The target is an archaeal RNA-binding protein of the YhbY family, or possibly one domain of it: MPKKPAPAPLSHHQLEPALRIGKAGITEETIKKLTHILKKNKTVKVKFLASAIQDNKKQLAEQLADSTNTKIVHRVGFVVVLARKS

The starting binder is a nanobody: QVQLVETGGGLVQAGGSLRLSCAASGRTSFIFVMAWFRQAPGTEREFVALIRKGGKTEYADSVKGRFVISRDNDKNMAYLQMNSLKSEDTAIYYCGAMLPGRIGSYSDEANYDYWGQGTQVTVSS

A model of the two together, with the target as the first chain:
């Protein structure tokens, strides 16, 4: 997992994405699912599928964070990790 | 699915203050941005101020320092406190709501999904 070294450990704890954003974009169901997951977890990993959008992942990630009252703690490629604000 | 109703417009002397309110009803938990735009006779609708669900704000340069937008997410209300009013602030003020997923500027009226009917603000000298 994900973070680092040699084998495996980068912590990922490799969280598989809890949610994927595809062609339908951010929907009300998307926000409800993220909110539910965040009640039980400090962080959540979200992946934007290539079919979703190409050049606007950052803007959409910011909209997800605002809509769920979270902050972006990691954003690389098509993956975003959101964390509850403390 | 979302309805917006503005209140608080009226006649006010230059230098005075006025507070507009926008009440949202319907499926309001999904609203990402609430904003105020205004339109004077013979002009295009122009951006005034916006506030994102997370609390970030943006203002048109012409109102910075004089207007303050705020939002109560639990009551589904947005407010525009207008201070130091000038005659050029005379306009119909419209509340707009934007759902998530729009790309581009949040001050672009084309990105707003719902609009209220407007409330007249008239600033007399």
């Amino acid at each position: 997992m994900p973070k680092k070294p040699a084998p495996a450990p980068l912590s990922h704890h490799q969280l598989e994405p809890a949610l994927r954003i595809g062609k339908a974009g951010i929907t009300e169901e998307t926000i409800k699912k993220l909110t539910h997951i965040l009640k039980k977890n400090k962080t959540v990993k979200v992946k934007f599928l290539a079919s979703a959008i190409q050049d606007n992942k950052k803007q959409l990630a910011e909209q997800l964070a605002d809509s769920t009252n979270t902050k972006i703690v990691h954003r690389v490629g098509f993956v975003v990790v959101l964390a509850r604000k403390s | 699915q979302v309805q917006l109703v503005e209140t608080g417009g009226g006649l006010v002397q230059a230098g005075g203050s006025l507070r507009l309110s926008c009440a949202a009803s319907g499926r309001t938990s999904f609203i990402f941005v609430m904003a105020w735009f205004r339109q004077a006779p013979g002009t295009e609708r122009e951006f005034v101020a916006l506030i994102r669900k997370g609390g970030k704000t943006e203002y048109a340069d012409s109102v910075k320092g004089r207007f303050v937008i705020s939002r109560d997410n639990d009551k589904n209300m947005a407010y525009l406190q207008m201070n130091s009013l000038k005659s050029e602030d005379t306009a119909i003020y419209y509340c707009g709501a934007m759902l998530p997923g729009r790309i581009g500027s949040y001050s672009d009226e084309a990105n707003y999904d719902y609009w209220g009917q407007g409330t007249q603000v008239t600033v007399s000298s």

The nanobody's three binding loops, CDR1 to CDR3, meet a site built from the target's helical residues Glu28, Ile31, Gln59, Leu60, Gln63, Asp66 and Ser67 and loop residues such as Ile26, Thr27 and Asn56. Both chains are numbered sequentially, with no antibody numbering scheme. All structures here are computed, and every verdict on binding comes from a predicted interface, not a measurement. Each variant mutates the incumbent, the best nanobody so far, and is compared with it.

In CDR1, Phe32 packs against target Gln63 and Asp66, while Ile103 in CDR3 rests on target Asn56 and Leu60. What do F32V and I103Y do together?

Prediction: The variant ranks worse. Val32 only grazes target Gln63 and Ser67, and Tyr103 keeps Asn56 but loses Leu60. The nanobody's Arg52 gains a salt bridge to target Glu62 and its Lys53 reaches Asp66, but its Tyr106 stops packing on Gln63. Valine may be too short, tyrosine too bulky, or both.

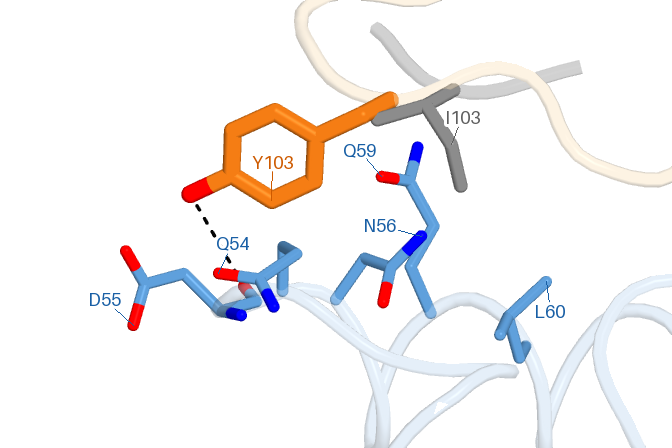
I103Y beside target Asn56, Gln59 and Leu60, with the old side chain gray, the new one orange and target residues blue. Dashes in these pictures mark polar contacts in a single prediction; the discussion ignores those that don't recur across predictions.

Lys53 in CDR2 lies against target Ser67, and Gly104 in CDR3 makes a backbone hydrogen bond to target Gln59. How do K53R and G104A fare?

Prediction: The modelled interface deteriorates. Both contacts survive, and the nanobody's Arg52 adds packing on target Asp66, while its Tyr106 again loses packing on Gln63. Alanine may restrict a backbone that needs glycine's freedom, though either mutation could be responsible.

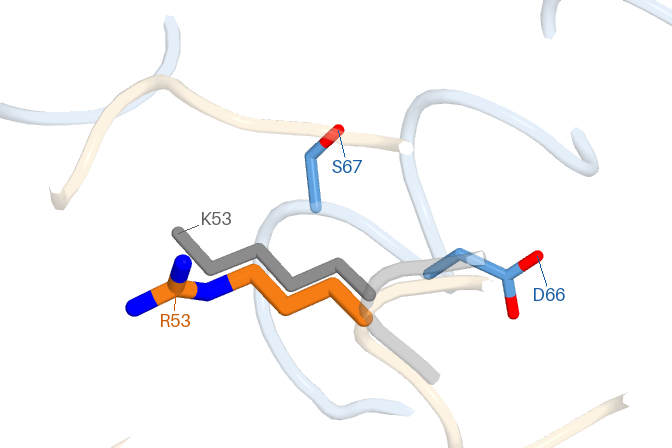
K53R with target Asp66 and Ser67.

Arg102 in CDR3 hydrogen-bonds to target Gln63 through its backbone. What follows from R102L?

Prediction: A large loss, with the nanobody no longer placed reliably on the target. Leucine has the same backbone atoms, so the contact does not explain this. Arginine may contribute through its charge or by supporting the loop.

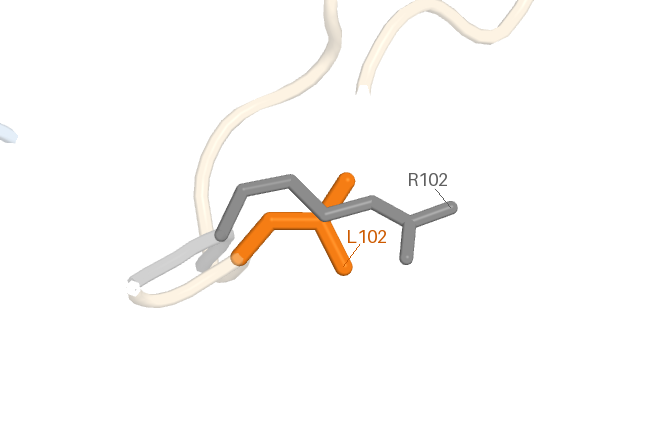
R102L, with no target residue near enough to draw.

Tyr106 in CDR3 packs on target Gln59 and Gln63 and hydrogen-bonds to both. What is the effect of Y106F?

Prediction: Predicted affinity falls. Phe106 still packs on both glutamines, but the hydrogen bonds are gone. Since only the hydroxyl is removed, its bonding to these polar side chains is the likely missing ingredient.

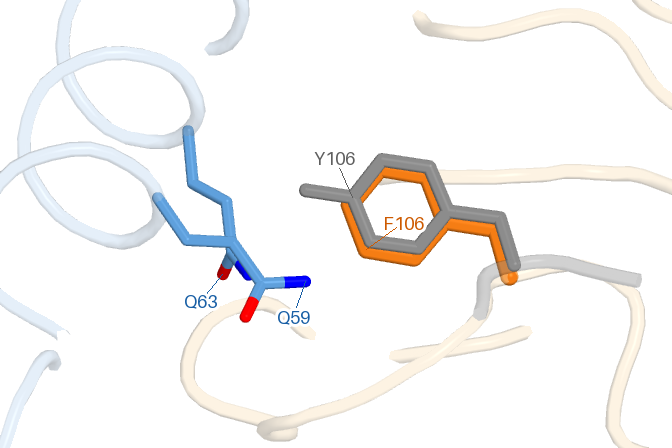
Y106F with target Gln59 and Gln63.

Arg27 in CDR1 forms a salt bridge with target Glu28, and the nanobody's Ile103 touches target Asn56 and Leu60. Do R27K and I103F help or hurt?

Prediction: The pair is expected to hurt. Lys27 keeps the salt bridge and Phe103 keeps both packing partners, so the contacts offer no clear cause. An aromatic ring at 103 has now appeared in two losses, though never alone.

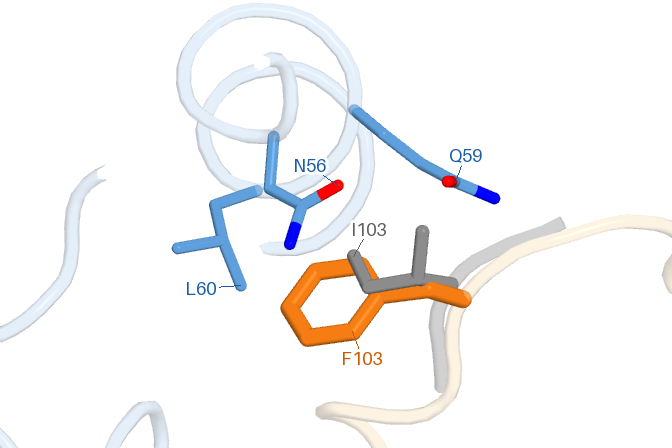
I103F among target Asn56, Gln59 and Leu60.

Within CDR3, Pro100 sits against target Ile26, and the Gly104 backbone bonds to target Gln59. Where do P100R and G104V rank?

Prediction: They rank far worse, and the model finds no dependable binding arrangement. Proline restricts a backbone, whereas glycine permits turns that other residues resist. Replacing both with larger residues plausibly changes the loop's shape.

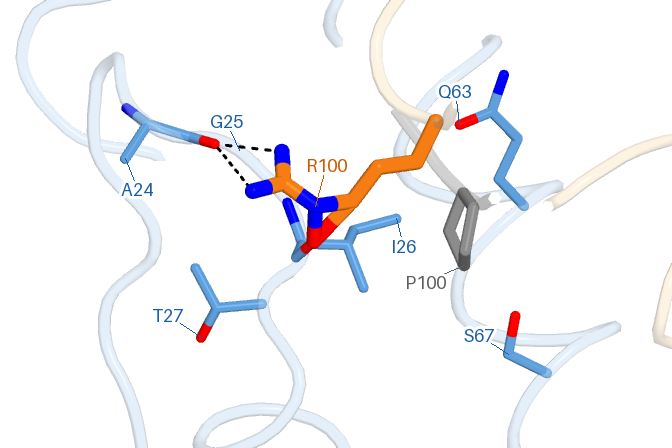
P100R near target Ile26, Thr27, Gln63 and Ser67.

The nanobody's Phe32 covers target Gln63 and Asp66, and Arg52 in CDR2 forms a salt bridge with that same aspartate. What happens with F32L and R52T?

Prediction: The modelled interface improves, and this variant becomes the incumbent. Leu32 keeps both contacts. Thr52 packs on and hydrogen-bonds to target Asp66, which also gains bonds from the backbones of the nanobody's Lys53 and Gly54. Its Tyr106 retains only the hydrogen bond to target Gln63. Smaller side chains may let CDR2 settle around the aspartate, outweighing the lost salt bridge, but the credit cannot be divided.

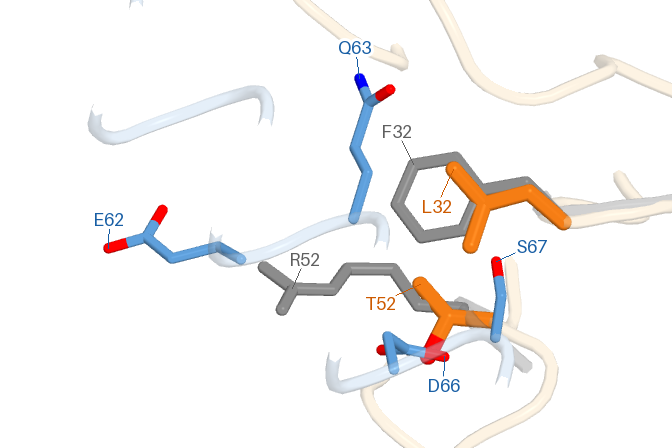
F32L and R52T with target Glu62, Gln63, Asp66 and Ser67.

In the incumbent's CDR1, Phe30 spans target Ile26, Thr27, Glu28 and Ile31, while Leu32 meets target Gln63 and Asp66. What comes of F30I with L32V?

Prediction: Predicted affinity falls sharply. Ile30 holds only target Glu28, and Val32 just brushes Asp66 and Ser67. A new hydrogen bond from the nanobody's Ser29 to target Glu28 does not compensate. Both replacements seem too small to cover the surface.

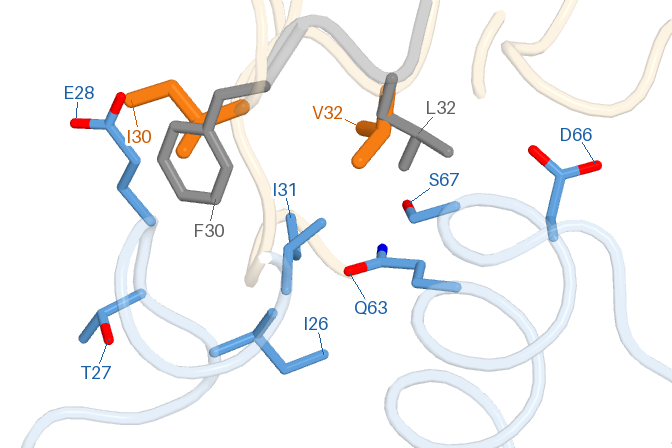
F30I and L32V with target Ile26, Thr27, Glu28, Ile31, Gln63, Asp66 and Ser67.

The nanobody's Ile103 now packs on target Asn56, Gln59 and Leu60. How does I103T compare?

Prediction: A gain, and Thr103 is carried forward. It touches the same three residues. Threonine keeps isoleucine's branched shape but is smaller and carries a hydroxyl, which probably suits a spot lined by two amides. That reading also fits the losses involving aromatic rings here.

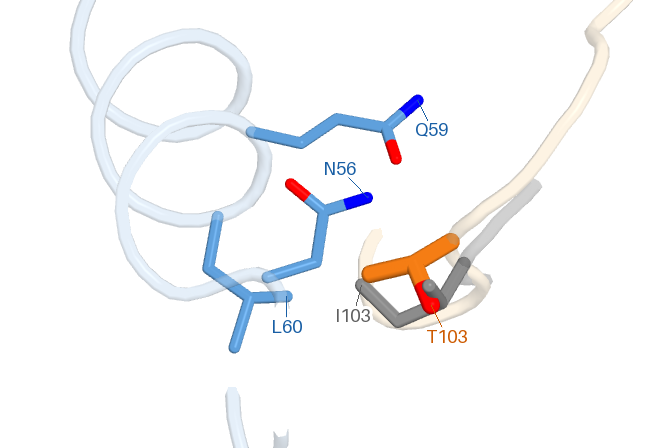
I103T among target Asn56, Gln59 and Leu60.

Gly54 in CDR2 bonds to target Asp66 through its backbone, and Glu109 in CDR3 has no lasting contact with the target. What do G54S and E109P bring?

Prediction: The variant ranks better, and both mutations join the incumbent. Ser54 keeps the backbone bond and adds packing and a side-chain hydrogen bond to target Asp66, a natural partner for a hydroxyl. Pro109 makes no stable contact either, but it could help by stiffening CDR3 or removing a negative charge, so serine cannot take sole credit.

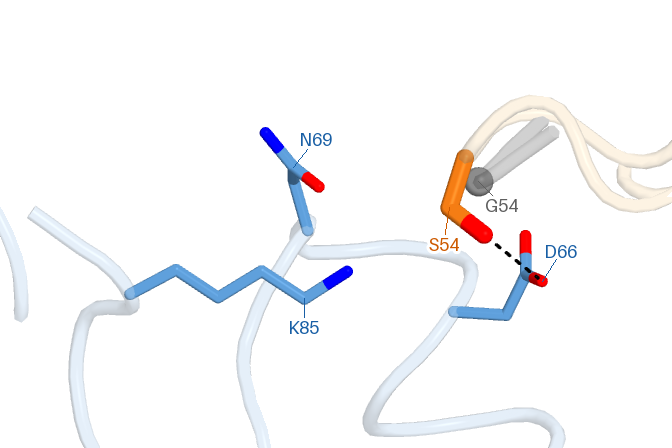
G54S with target Asp66, Asn69 and Lys85.

The nanobody's Arg27 pairs with target Glu28, and its Gly104 backbone with target Gln59. How does the interface respond to R27F and G104S?

Prediction: A large loss, leaving no trustworthy model of the complex. Phenylalanine cannot form the salt bridge, and serine adds a side chain where the loop may have no room for one. Either could be enough.

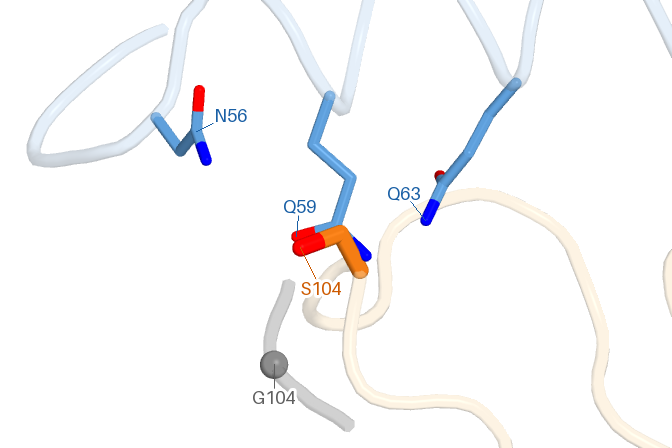
G104S, overlaid on the earlier design's pose, with target Asn56, Gln59 and Gln63.

In CDR3, Pro100 leans on target Ile26, and Tyr106 hydrogen-bonds to target Gln63. What results from P100S and Y106Q?

Prediction: The modelled interface deteriorates badly. Ser100 trades target Ile26 for a hydrogen bond to Ser67, and Gln106 keeps no consistent contact. Polarity alone apparently cannot replace the shapes of these two rings.

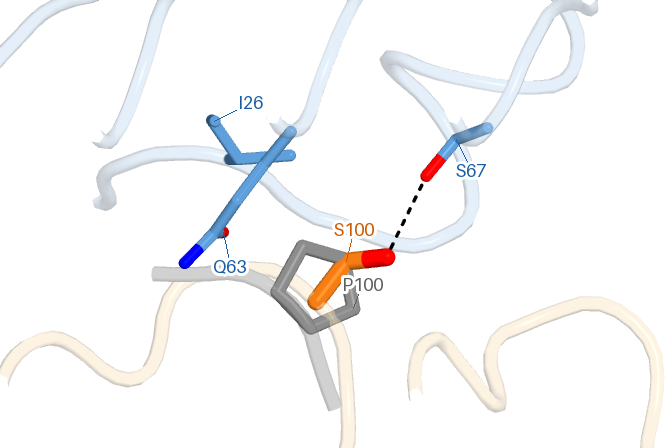
P100S with target Ile26, Gln63 and Ser67.

The nanobody's Arg102 still makes its backbone bond to target Gln63. What does R102L do in the present incumbent?

Prediction: It ranks worse, though by less than it did in the starting design. Leu102 preserves the backbone bond, so the contacts again leave the loss unexplained. The mutations adopted since then may make the complex more tolerant.

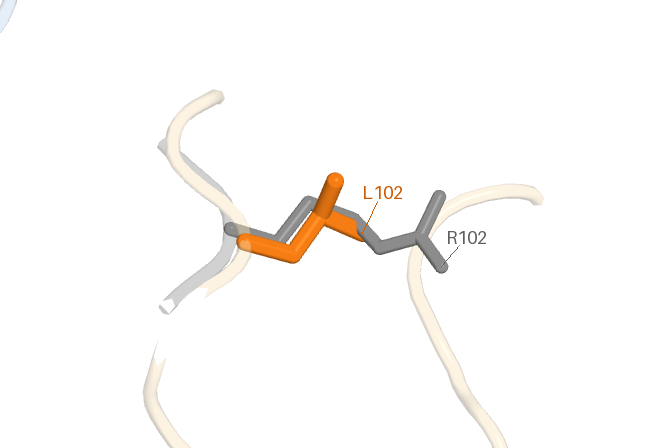
R102L, with no target residue within drawing distance.

The nanobody's Phe30 lies across target Ile26, Thr27, Glu28 and Ile31, and its Pro100 also touches Ile26. How do F30I and P100Q turn out?

Prediction: They are expected to hurt greatly. Ile30 again reaches only target Glu28. Gln100 keeps Ile26 and adds a hydrogen bond to Ser67, but the nanobody's Tyr106 loses its bond to target Gln63. Reduced CDR1 packing and a looser CDR3 are both plausible causes.

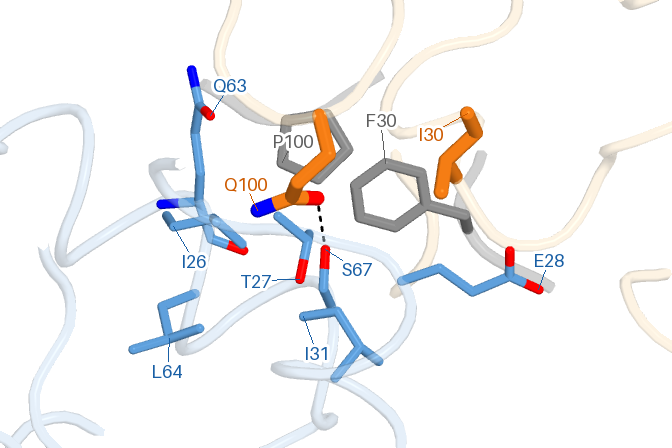
P100Q and F30I with target Ile26, Thr27, Glu28, Ile31, Gln63 and Ser67.

Gly101 and Arg102 in CDR3 each bond to target Gln63 through the backbone. What changes with G101K and R102Y?

Prediction: Predicted affinity drops steeply. Lys101 keeps its bond, but Tyr102 leaves Gln63. It hydrogen-bonds to the target backbone at Lys23, Ala24 and Gly25, packs on target Gly25, Ile53 and Leu60, and bonds through its own backbone to Asn56. Meanwhile the nanobody's Thr103 loses target Gln59 and Leu60. The new contacts seem to come at the cost of displacing the loop.

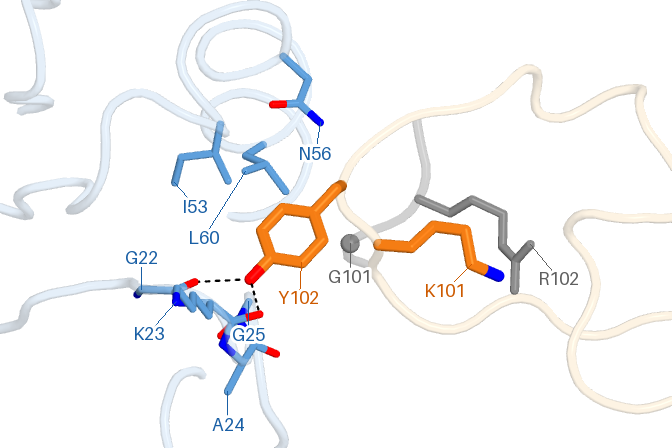
R102Y and G101K with target Lys23, Ala24, Gly25, Ile53, Asn56 and Leu60.

The nanobody's Ser54 packs on target Asp66 and bonds to it through both backbone and side chain, while its Gly104 bonds to target Gln59. Where do S54N and G104A leave the design?

Prediction: It ranks far worse. Asn54 loses the side-chain bond but keeps the other contacts. Ala104 retains its backbone bond, yet neighbouring Thr103 slips off target Gln59, suggesting that even a methyl group disturbs this turn. Both mutations may contribute.

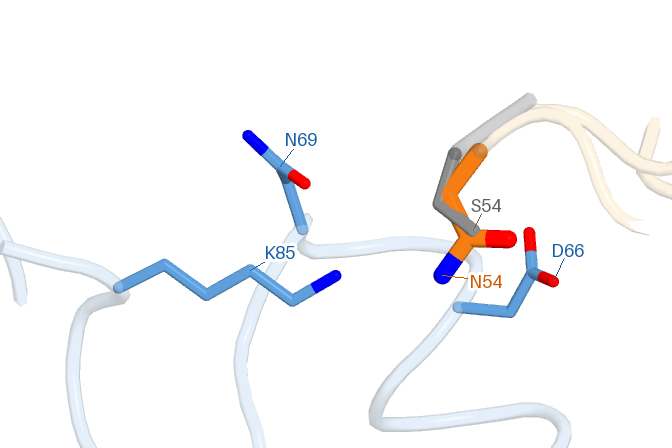
S54N with target Asp66, Asn69 and Lys85.

Ser54 in CDR2 grips target Asp66, and Tyr106 in CDR3 bonds to target Gln63. What about S54N combined with Y106I?

Prediction: A large loss. Asn54 reproduces all of serine's contacts this time, whereas Ile106 loses target Gln63 and scarcely reaches Gln59. Suspicion falls on the missing tyrosine, consistent with Y106F, although asparagine is not cleared.

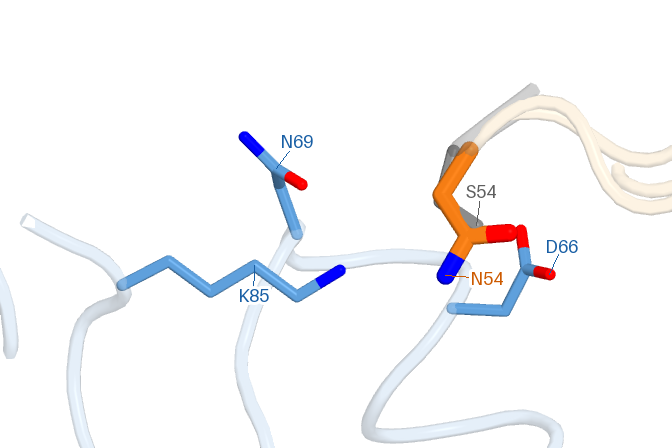
S54N beside target Asp66, Asn69 and Lys85.

The best design overall carries F32L, R52T, G54S, I103T and E109P: QVQLVETGGGLVQAGGSLRLSCAASGRTSFILVMAWFRQAPGTEREFVALITKSGKTEYADSVKGRFVISRDNDKNMAYLQMNSLKSEDTAIYYCGAMLPGRTGSYSDPANYDYWGQGTQVTVSS

It ranks far better than the start, and its interface is predicted with confidence. In this model, the nanobody's Thr103 also hydrogen-bonds to target Asp55, and its Ser29 to target Glu28.

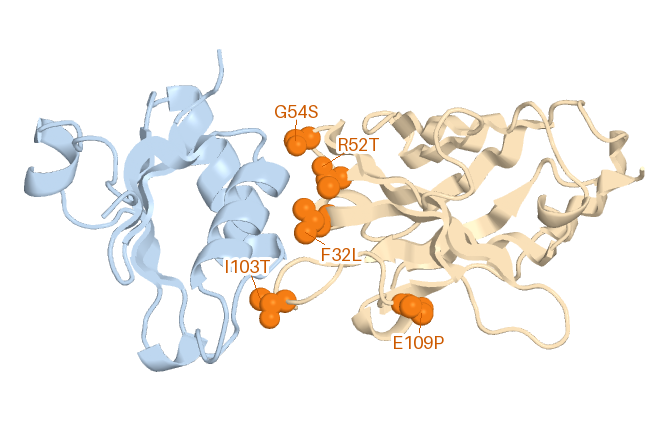
The final complex, with the target pale blue, the nanobody pale orange and the side chains that differ from the start as orange spheres.

The predictions favor a binder that surrounds target Asp66 with hydrogen bonds from the CDR2 backbone and small hydroxyl side chains, Thr52 and Ser54. In CDR1, they favor Arg27 opposite target Glu28, a broad ring at position 30 over target Ile26 to Ile31, and leucine at position 32, long enough to reach target Gln63 and Asp66. In CDR3, they favor keeping Pro100, Gly101, Arg102 and Gly104, probably to hold the backbone against target Gln59 and Gln63, along with a small polar residue at 103 and the hydroxyl of Tyr106.

The predictions disfavor isoleucine at 30, valine at 32, asparagine at 54, aromatic rings at 103, any tested side chain at 104, and the tested replacements for Pro100, Arg102 and Tyr106. Most of these warnings come from paired mutations, and only R102L and Y106F show their predicted cost in isolation.